# Antibody Fv variants against a DUF1798 family protein

Target, a DUF1798 family protein from Bacillaceae: MADVIQTLTSYLHKENEKALRRLEERLQEEGYEPNFFGEVKPYVDEFYPKKDEWQELCKEWIKEEKPKYIAPNQIDSTEENLNNVVLQSFYTDTKVKRFKQMYQANKYVLESILTYKEKGNESI

Starting Fv, numbered sequentially along each chain: VH: QVQLVQSGAEVKKPGASVKVSCKASGYTFISYGIHWVRQAPGQGLEWMGRIFPRSGLAKYAPRLQDRVTMTRDTSTSTVYMELSSLRSEDTAVYYCARLETFSEVYWGQGTTVTVSS VL: DVVMTQSPLSLPVTLGQPASISCKSSQSLDHSSRGPFLNWFQQRPGQSPRRLIYWASIRDSGVPDRFSGSGSGTDFTLKISRVEAEDVGVYYCMQNRQTPFTFGQGTRLEIK

Here is the predicted structure of the unmutated complex.
């Protein structure tokens, strides 16, 4: 059985990377306009439930196992930043510097969790 | 087409337990949380808890935490709510629901549980 | 727990006239990056509840535009611009800002 935290964290890591790529590509397209009901809503309808489960699972995990250097407020901040990064990546009026700051903060936390889970699996 | 189909009505004595099932179809079962909400006769709605079917992680209303257990069977796309140590005030209609903020909301048809001596 | 208080609890309305239901929460339902975590549900006689509004003001799919929601913080309002016979039922506000999720007591709308 795959570790659900590891699976969802990997999914969110890929979603964070896809969001940066999407924004960069959309900023290069002349005349691009997102289609909310045809494009954005179907995408985030699949994304939000997985992110919500990840947030609660990670906070329960941290409460029970107290991993070093990973705290509940980092999970909450990453959840909020992922909401913003995924949604904003569809829109060309996004403030790119702020977007990239959120992207980098997300990447740091997600990779920290993945690294911790890989090391924990190896020591067992 | 999304459907949540619940098990049938139950009559129980005080002190017993009840287990209500909720079978999901028409969507990817593990991707959405399932909530349980009950309604006593002539009364309002009370949230009982939510289970995430992928992980099995559940969260319960504190008032019910000592008596309620939510589980799922991913092979049958079914969630269960079990309420123990039944009292007359547990007489209610019990609903399962897919209650996502941004996604569409779906409710089961309700299961009447009657607790009487 | 976040206490949700609705008023009125009983709302007799003449067909075709507007209706307004108030919901107050004991804590702010605002969020820094998402809409207020306030939902409105309708329950017609003998039926399961149906969501009308989420994030205080966004109509759910298939909800007629005579229903509108407004508010932020702790004060929220559901309005029906012209009540129709099919609107008879009980209306609940619900917060999903934090667990346990909590409902208002309900407002029974009736045609007088």
């Amino acid at each position: 059985m795959a570790d659900v935290i590891q699976t969802l964290t990997s999914y969110l890591h890929k979603e964070n990377e896809k969001a940066l790529r999407r924004l960069e590509e959309r900023l290069q397209e002349e005349g691009y306009e997102p289609n909310f009901f045809g494009e954005v809503k179907p995408y985030v309808d699949e994304f939000y439930p997985k992110k919500d489960e990840w947030q609660e699972l990670c906070k329960e995990w941290i409460k029970e196992e107290k991993p070093k250097y990973i705290a509940p407020n980092q999970i909450d901040s990453t959840e909020e930043n992922l909401n913003n990064v995924v949604l904003q990546s569809f829109y060309t009026d996004t403030k790119v510097k702020r977007f990239k700051q959120m992207y980098q903060a997300n990447k740091y936390v997600l990779e920290s969790i993945l690294t911790y889970k890989e090391k924990g699996n190896e020591s067992i | 087409q999304v459907q949540l189909v619940q098990s049938g009505a139950e009559v129980k004595k005080p002190g017993a337990s009840v287990k209500v099932s909720c079978k999901a179809s028409g969507y990817t079962f593990i991707s959405y949380g399932i909530h349980w909400v009950r309604q006593a006769p002539g009364q309002g709605l009370e949230w009982m808890g939510r289970i995430f079917p992928r992980s099995g992680l559940a969260k319960y209303a504190p008032r019910l935490q000592d008596r309620v257990t939510m589980t799922r069977d991913t092979s049958t796309s079914t969630v269960y709510m079990e309420l123990s140590s039944l009292r007359s005030e547990d007489t209610a209609v019990y609903y399962c629901a897919r209650l996502e903020t941004f996604s569409e909301v779906y409710w089961g048809q309700g299961t009447t549980v009657t607790v009487s001596s | 727990d976040v206490v949700m208080t609705q008023s009125p609890l009983s709302l007799p309305v003449t067909l075709g006239q507007p209706a307004s239901i108030s919901c107050k929460s004991s804590q702010s339902l605002d969020h820094s990056s998402r809409g207020p975590f306030l939902n409105w549900f309708q329950q017609r006689p003998g039926q399961s509840p149906r969501r009308l509004i989420y994030w205080a003001s966004i109509r759910d799919s298939g909800v007629p535009d005579r229903f509108s929601g407004s508010g932020s913080g702790t004060d929220f309002t559901l309005k029906i611009s012209r009540v129709e016979a099919e609107d008879v039922g009980v209306y609940y506000c619900m917060q999903n800002r934090q667990t346990p999720f909590t409902f208002g007591q309900g407002t029974r709308l009736e045609i007088k």

All structures and binding outcomes here are computed; none is measured.

## Mutant 1

Heavy-chain Ser31Asp and Phe102Leu with light-chain Arg34Leu — predicted call: worse.

Heavy-chain Phe102 in CDR-H3 lies against target Phe36, Lys41, Val44, Asp45 and Tyr48. Leucine makes a backbone hydrogen bond to Lys41 but packs against only Val44 and Tyr48. Light-chain Leu34 trades an unfavorable approach to target Lys51 for contact with Tyr48 and Asn83, while heavy-chain residue 31 remains peripheral. No single edit can be blamed, and the start remains the running best.

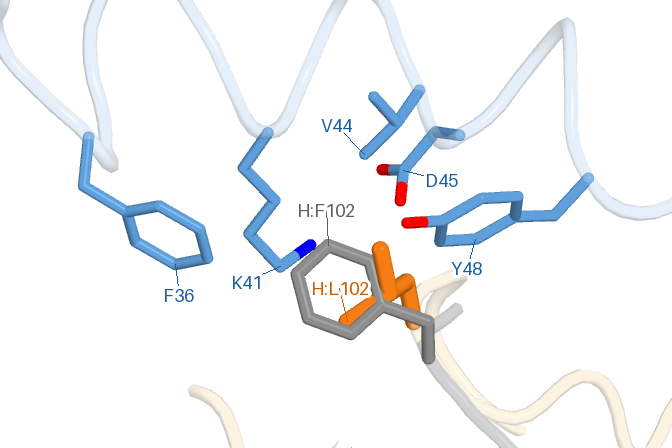
Heavy-chain Phe102Leu, old side chain gray and new orange, with target Phe36, Lys41, Val44, Asp45 and Tyr48 in blue. In every panel, a dashed line is a polar contact in that particular model; the text counts only contacts that most of the models share.

## Mutant 2

In complex with the target, the heavy-chain Ser55Thr plus light-chain Ser32Ile mutant is predicted to have greatly reduced affinity.

Heavy-chain Ser55 hydrogen-bonds to target Glu53 through both backbone and side chain, and light-chain Ser32 bonds to target Glu80. Isoleucine lacks the hydroxyl, and threonine's methyl may crowd its site, but the mutant yields no reliable structure to check. Both edits are dropped.

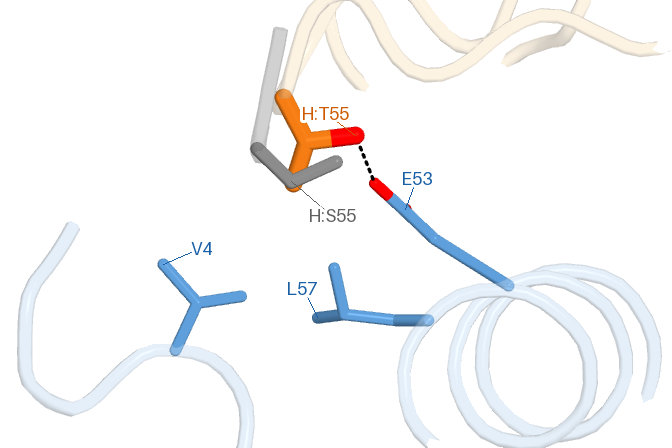
Heavy-chain Ser55Thr with target Val4, Glu53 and Leu57.

## Mutant 3

Adding heavy-chain Arg54Tyr and light-chain His31Arg and Ser33Phe is expected to make binding far weaker.

Heavy-chain Arg54 forms a salt bridge with target Glu53 and rests against Val4 and Leu8. Both original light-chain residues only graze target Glu80, and bulkier replacements might fit poorly there. The modelled complex is too uncertain to locate the cause, and no edit is kept.

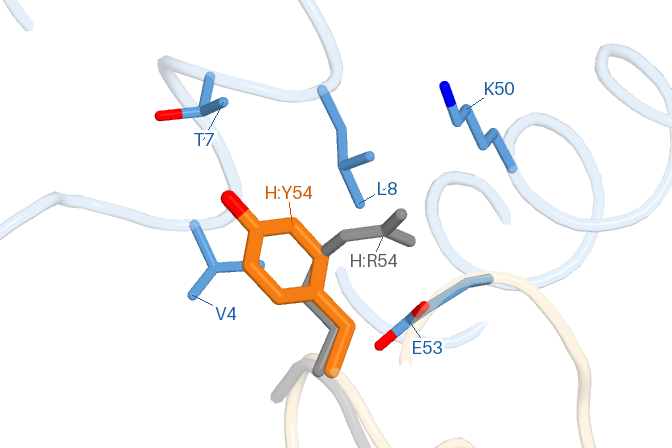
Heavy-chain Arg54Tyr with target Val4, Leu8 and Glu53.

## Mutant 4

Provided heavy-chain Phe102His is present, the binder's predicted hold on the target stays about the same.

Histidine retains packing against target Val44, Asp45 and Tyr48 but loses Phe36. It bonds through its backbone to target Lys41 and through its side chain to the Val44 backbone. These polar contacts may offset the lost packing. The running best is unchanged.

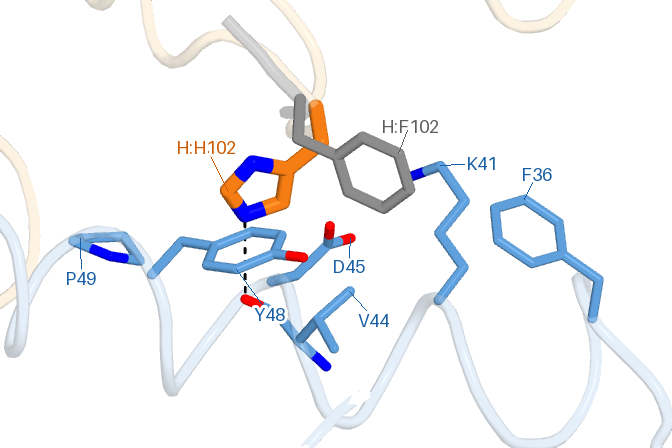
Heavy-chain Phe102His with target Phe36, Lys41, Val44, Asp45 and Tyr48.

## Mutant 5

Light-chain Asp30Asn and Gly35Ser — predicted call: better.

Neither CDR-L1 position touches the target consistently, before or after. Elsewhere, light-chain His31 gains packing against target Asn83, and light-chain Trp55 against target Phe36. Removing a charge and replacing a flexible glycine may reposition the loop, though the two contributions cannot be separated. This mutant becomes the running best.

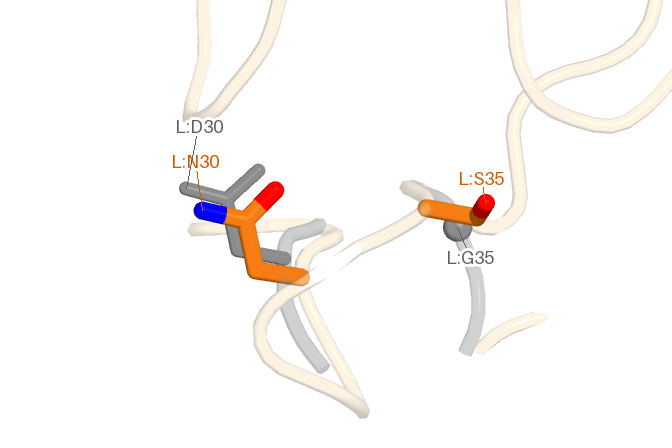
Light-chain Gly35Ser and Asp30Asn, with the earlier binder overlaid on the mutant's pose and no target residue near enough to draw.

## Mutant 6

For the bound Fv, heavy-chain Phe52Tyr, Glu100Leu and Ser103Arg together are modelled as a strongly affinity-reducing change.

Heavy-chain Phe52 lies across target Asp52, Glu53 and Glu56. Heavy-chain Glu100 touches target Pro49 near the like-charged Asp52, and heavy-chain Ser103 hydrogen-bonds to target Asp45. Any relief of repulsion may be outweighed by added bulk at the other two sites, but no dependable pose emerges. The edits are discarded.

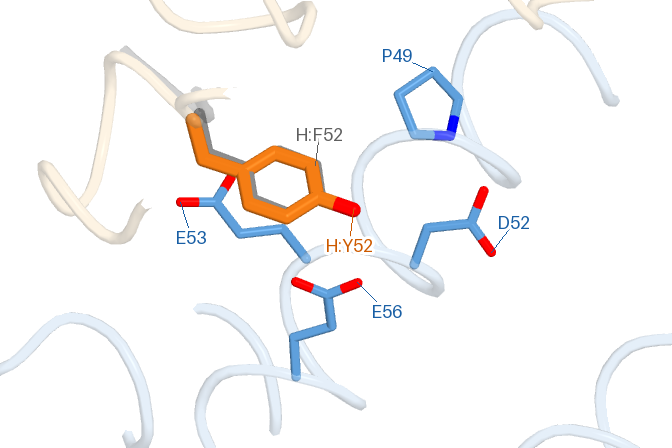
Heavy-chain Phe52Tyr with target Pro49, Asp52, Glu53 and Glu56.

## Mutant 7

Adding heavy-chain Phe102Thr is expected to make binding tighter.

Threonine gives up target Phe36, keeps the backbone bond to Lys41 and the packing against Val44 and Tyr48, and adds a hydrogen bond to Asp45. Heavy-chain Thr101 now meets target Tyr48, and heavy-chain Ser103 exchanges its side-chain bond with target Asp45 for bonds involving backbone atoms. A small residue offering both methyl and hydroxyl probably lets CDR-H3 settle against this partly polar helix. The edit joins the running best.

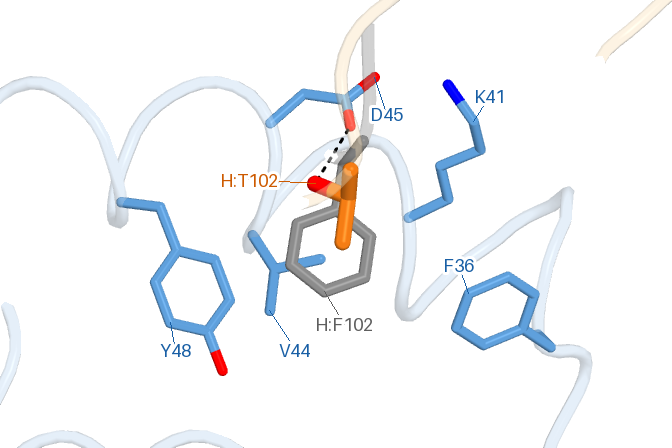
Heavy-chain Phe102Thr with target Phe36, Lys41, Val44, Asp45 and Tyr48.

## Mutant 8

With light-chain Arg97Tyr present, the computed hold on the target is essentially unchanged.

This CDR-L3 arginine only brushes target Glu80, and tyrosine finds no lasting partner. Light-chain His31 and Phe37 lose contact with target Asn83 and Tyr48, respectively, suggesting those contacts contribute little. The edit is not carried forward.

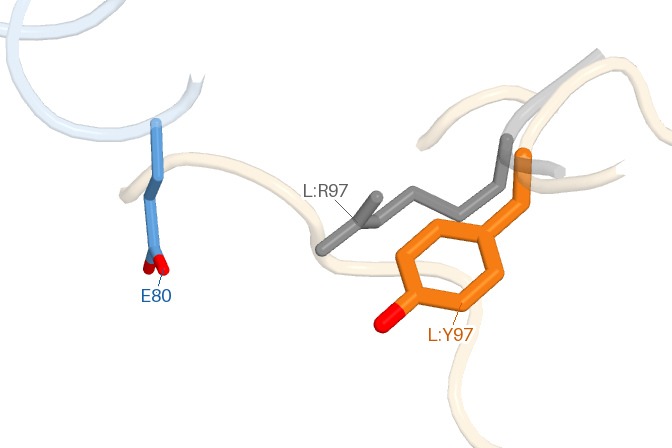
Light-chain Arg97Tyr with target Glu80.

## Mutant 9

Heavy-chain Leu57Tyr and light-chain Phe101Trp — predicted call: no real difference.

Tyrosine covers target Glu56, Leu57 and Glu60, just as leucine does, and neither ring at light-chain position 101 engages the target steadily. Heavy-chain Ser55 gains target Val4, while light-chain Phe37 loses target Tyr48. Mutant 7 remains the running best.

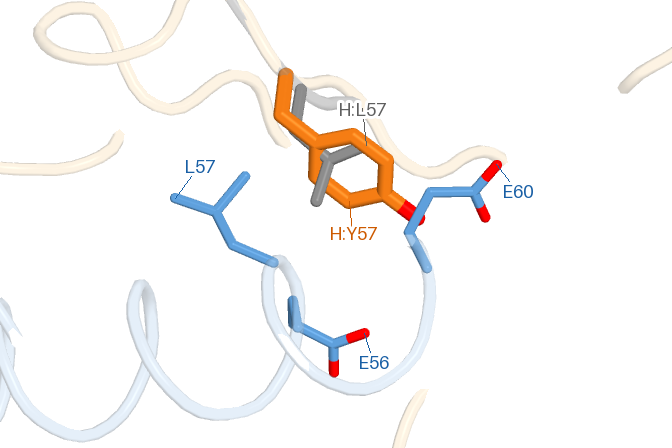
Heavy-chain Leu57Tyr with target Glu56, Leu57 and Glu60.

## Mutant 10

In the complex, heavy-chain Arg54His plus Ser55Gly is predicted to reduce affinity sharply.

Both original CDR-H2 residues grip target Glu53. Histidine is shorter than arginine and mostly neutral, and glycine has no hydroxyl, so the salt bridge and a hydrogen bond plausibly vanish together. Without a trustworthy pose, this remains an inference. Neither edit is kept.

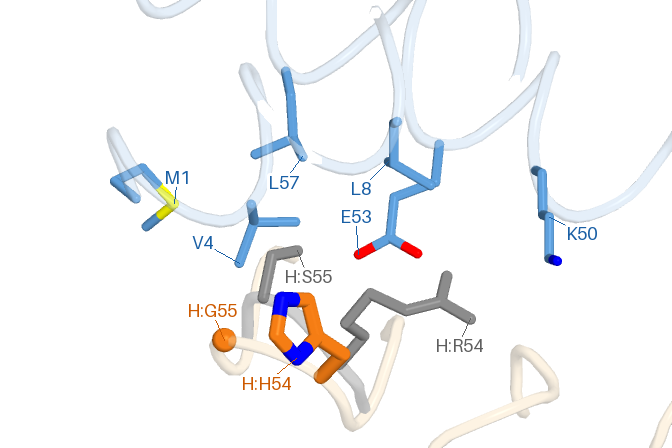
Heavy-chain Arg54His and Ser55Gly overlaid on the earlier design's pose, with target Val4, Leu8, Glu53 and Leu57.

## Mutant 11

Adding heavy-chain Glu104Pro is expected to leave binding about the same.

The glutamate pairs with target Lys41 but also sits near the acidic Asp45. Proline scarcely reaches either, so the lost attraction and lost repulsion may cancel. Heavy-chain Thr102 also loses target Val44, and light-chain His31 loses target Asn83. The running best keeps glutamate.

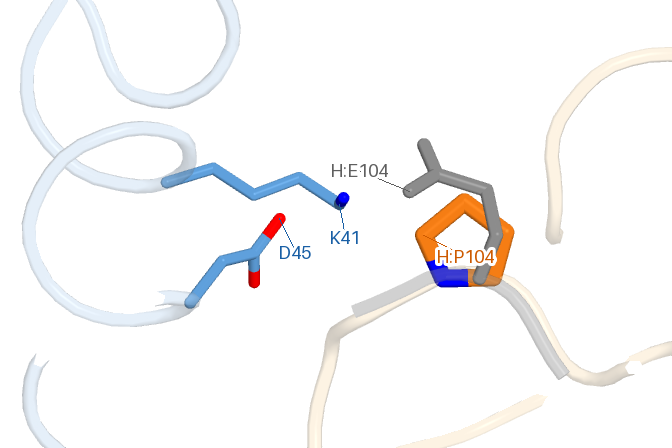
Heavy-chain Glu104Pro with target Lys41 and Asp45.

## Mutant 12

Provided heavy-chain Arg54Tyr is the only new edit, the binder's modelled grip holds roughly steady.

Tyrosine forfeits the salt bridge to target Glu53 but still packs against it and Val4, and adds Leu8. Heavy-chain Lys59 gains a salt bridge to target Glu60, which may help compensate. This tolerance points toward the light-chain edits in mutant 3, although the background differs. Arginine is retained.

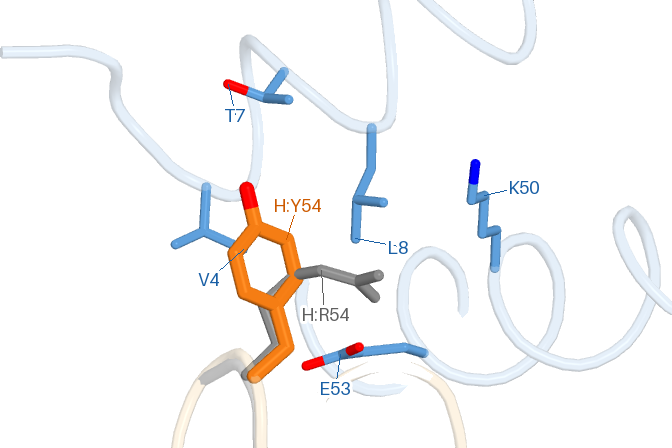
Heavy-chain Arg54Tyr with target Val4, Thr7, Leu8, Lys50 and Glu53.

## Mutant 13

Heavy-chain Tyr32Leu — predicted call: worse.

Both side chains at this CDR-H1 site touch target Pro49, but a flat aromatic face probably suits the proline ring better than branched leucine. Heavy-chain Ser103 also loses its bond to the target Asp45 backbone. The edit is dropped.

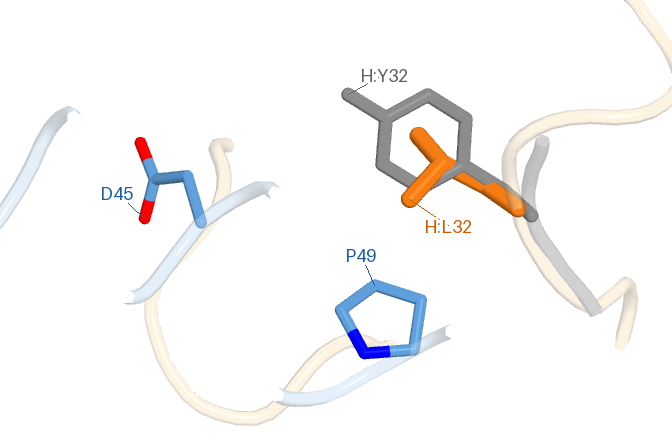
Heavy-chain Tyr32Leu with target Asp45 and Pro49.

## Mutant 14

For the binder in complex with the target, heavy-chain Leu57Tyr with light-chain Pro36Thr and Phe37Asp is a predicted affinity-enhancing change.

Heavy-chain Tyr57 keeps leucine's partners. In the light chain, position 36 still makes no stable contact, and Asp37 gives up phenylalanine's packing against target Tyr48. Light-chain His31 leaves target Glu80 and Asn83, while new hydrogen bonds join light-chain Ser33 to target Gln88 and heavy-chain Ser103 to target Asp45. Since mutant 9 carries the same tyrosine without benefit, a CDR-L1 rearrangement is plausible, but no edit is isolated. All three enter the running best.

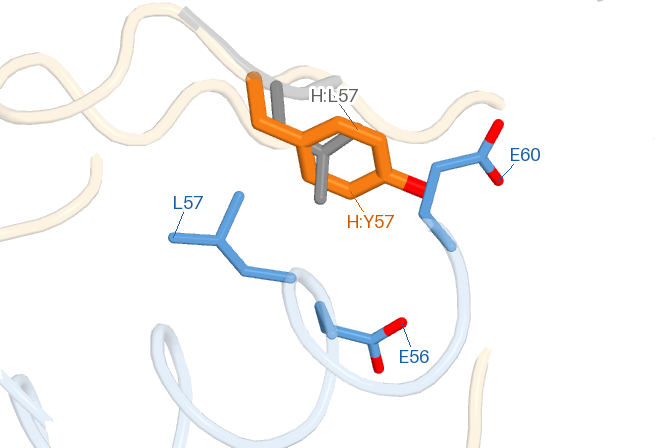
Heavy-chain Leu57Tyr with target Glu56, Leu57 and Glu60.

## Final design and target preferences

Mutant 14 is the overall best, with far better predicted binding than the start. It carries heavy-chain Leu57Tyr and Phe102Thr, and light-chain Asp30Asn, Gly35Ser, Pro36Thr and Phe37Asp.

Final Fv: VH: QVQLVQSGAEVKKPGASVKVSCKASGYTFISYGIHWVRQAPGQGLEWMGRIFPRSGYAKYAPRLQDRVTMTRDTSTSTVYMELSSLRSEDTAVYYCARLETTSEVYWGQGTTVTVSS VL: DVVMTQSPLSLPVTLGQPASISCKSSQSLNHSSRSTDLNWFQQRPGQSPRRLIYWASIRDSGVPDRFSGSGSGTDFTLKISRVEAEDVGVYYCMQNRQTPFTFGQGTRLEIK

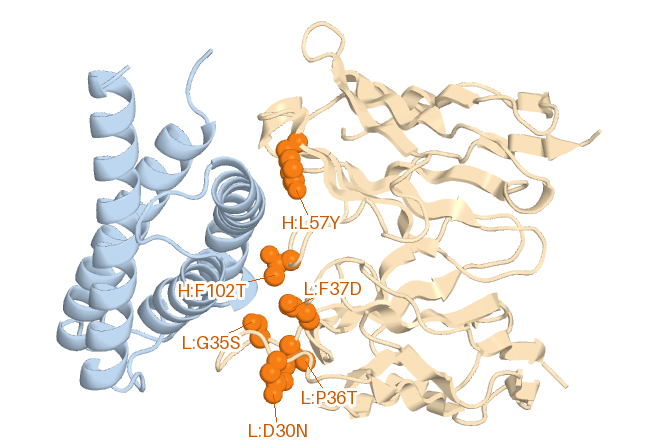
The whole final complex, target pale blue and binder pale orange, with side chains that differ from the start as orange spheres.

In the heavy chain, the predictions favor an aromatic residue at 32 against target Pro49, and small, hydrogen-bonding residues at 102 and 103 beside target Asp45. The acidic helix face around target Glu53 and Glu56 is met by heavy-chain Arg50, Phe52, Ser55 and Lys59, which supply positive charge, packing and hydrogen bonds. Heavy-chain position 54 accepts arginine or tyrosine, 57 leucine or tyrosine, and 104 glutamate or proline.

In the light chain, they favor a polar CDR-L1, which in the final model bonds to target Glu79, Asn83, Asn84, Gln88 and Asp93. Light-chain Trp55 covers the hydrophobic patch of target Phe36, Tyr48 and Leu87.

The predictions argue against leucine at heavy-chain position 32. From combined edits only, they also discourage replacing heavy-chain Ser55 or putting bulky residues at heavy-chain 103 and light-chain 31–33.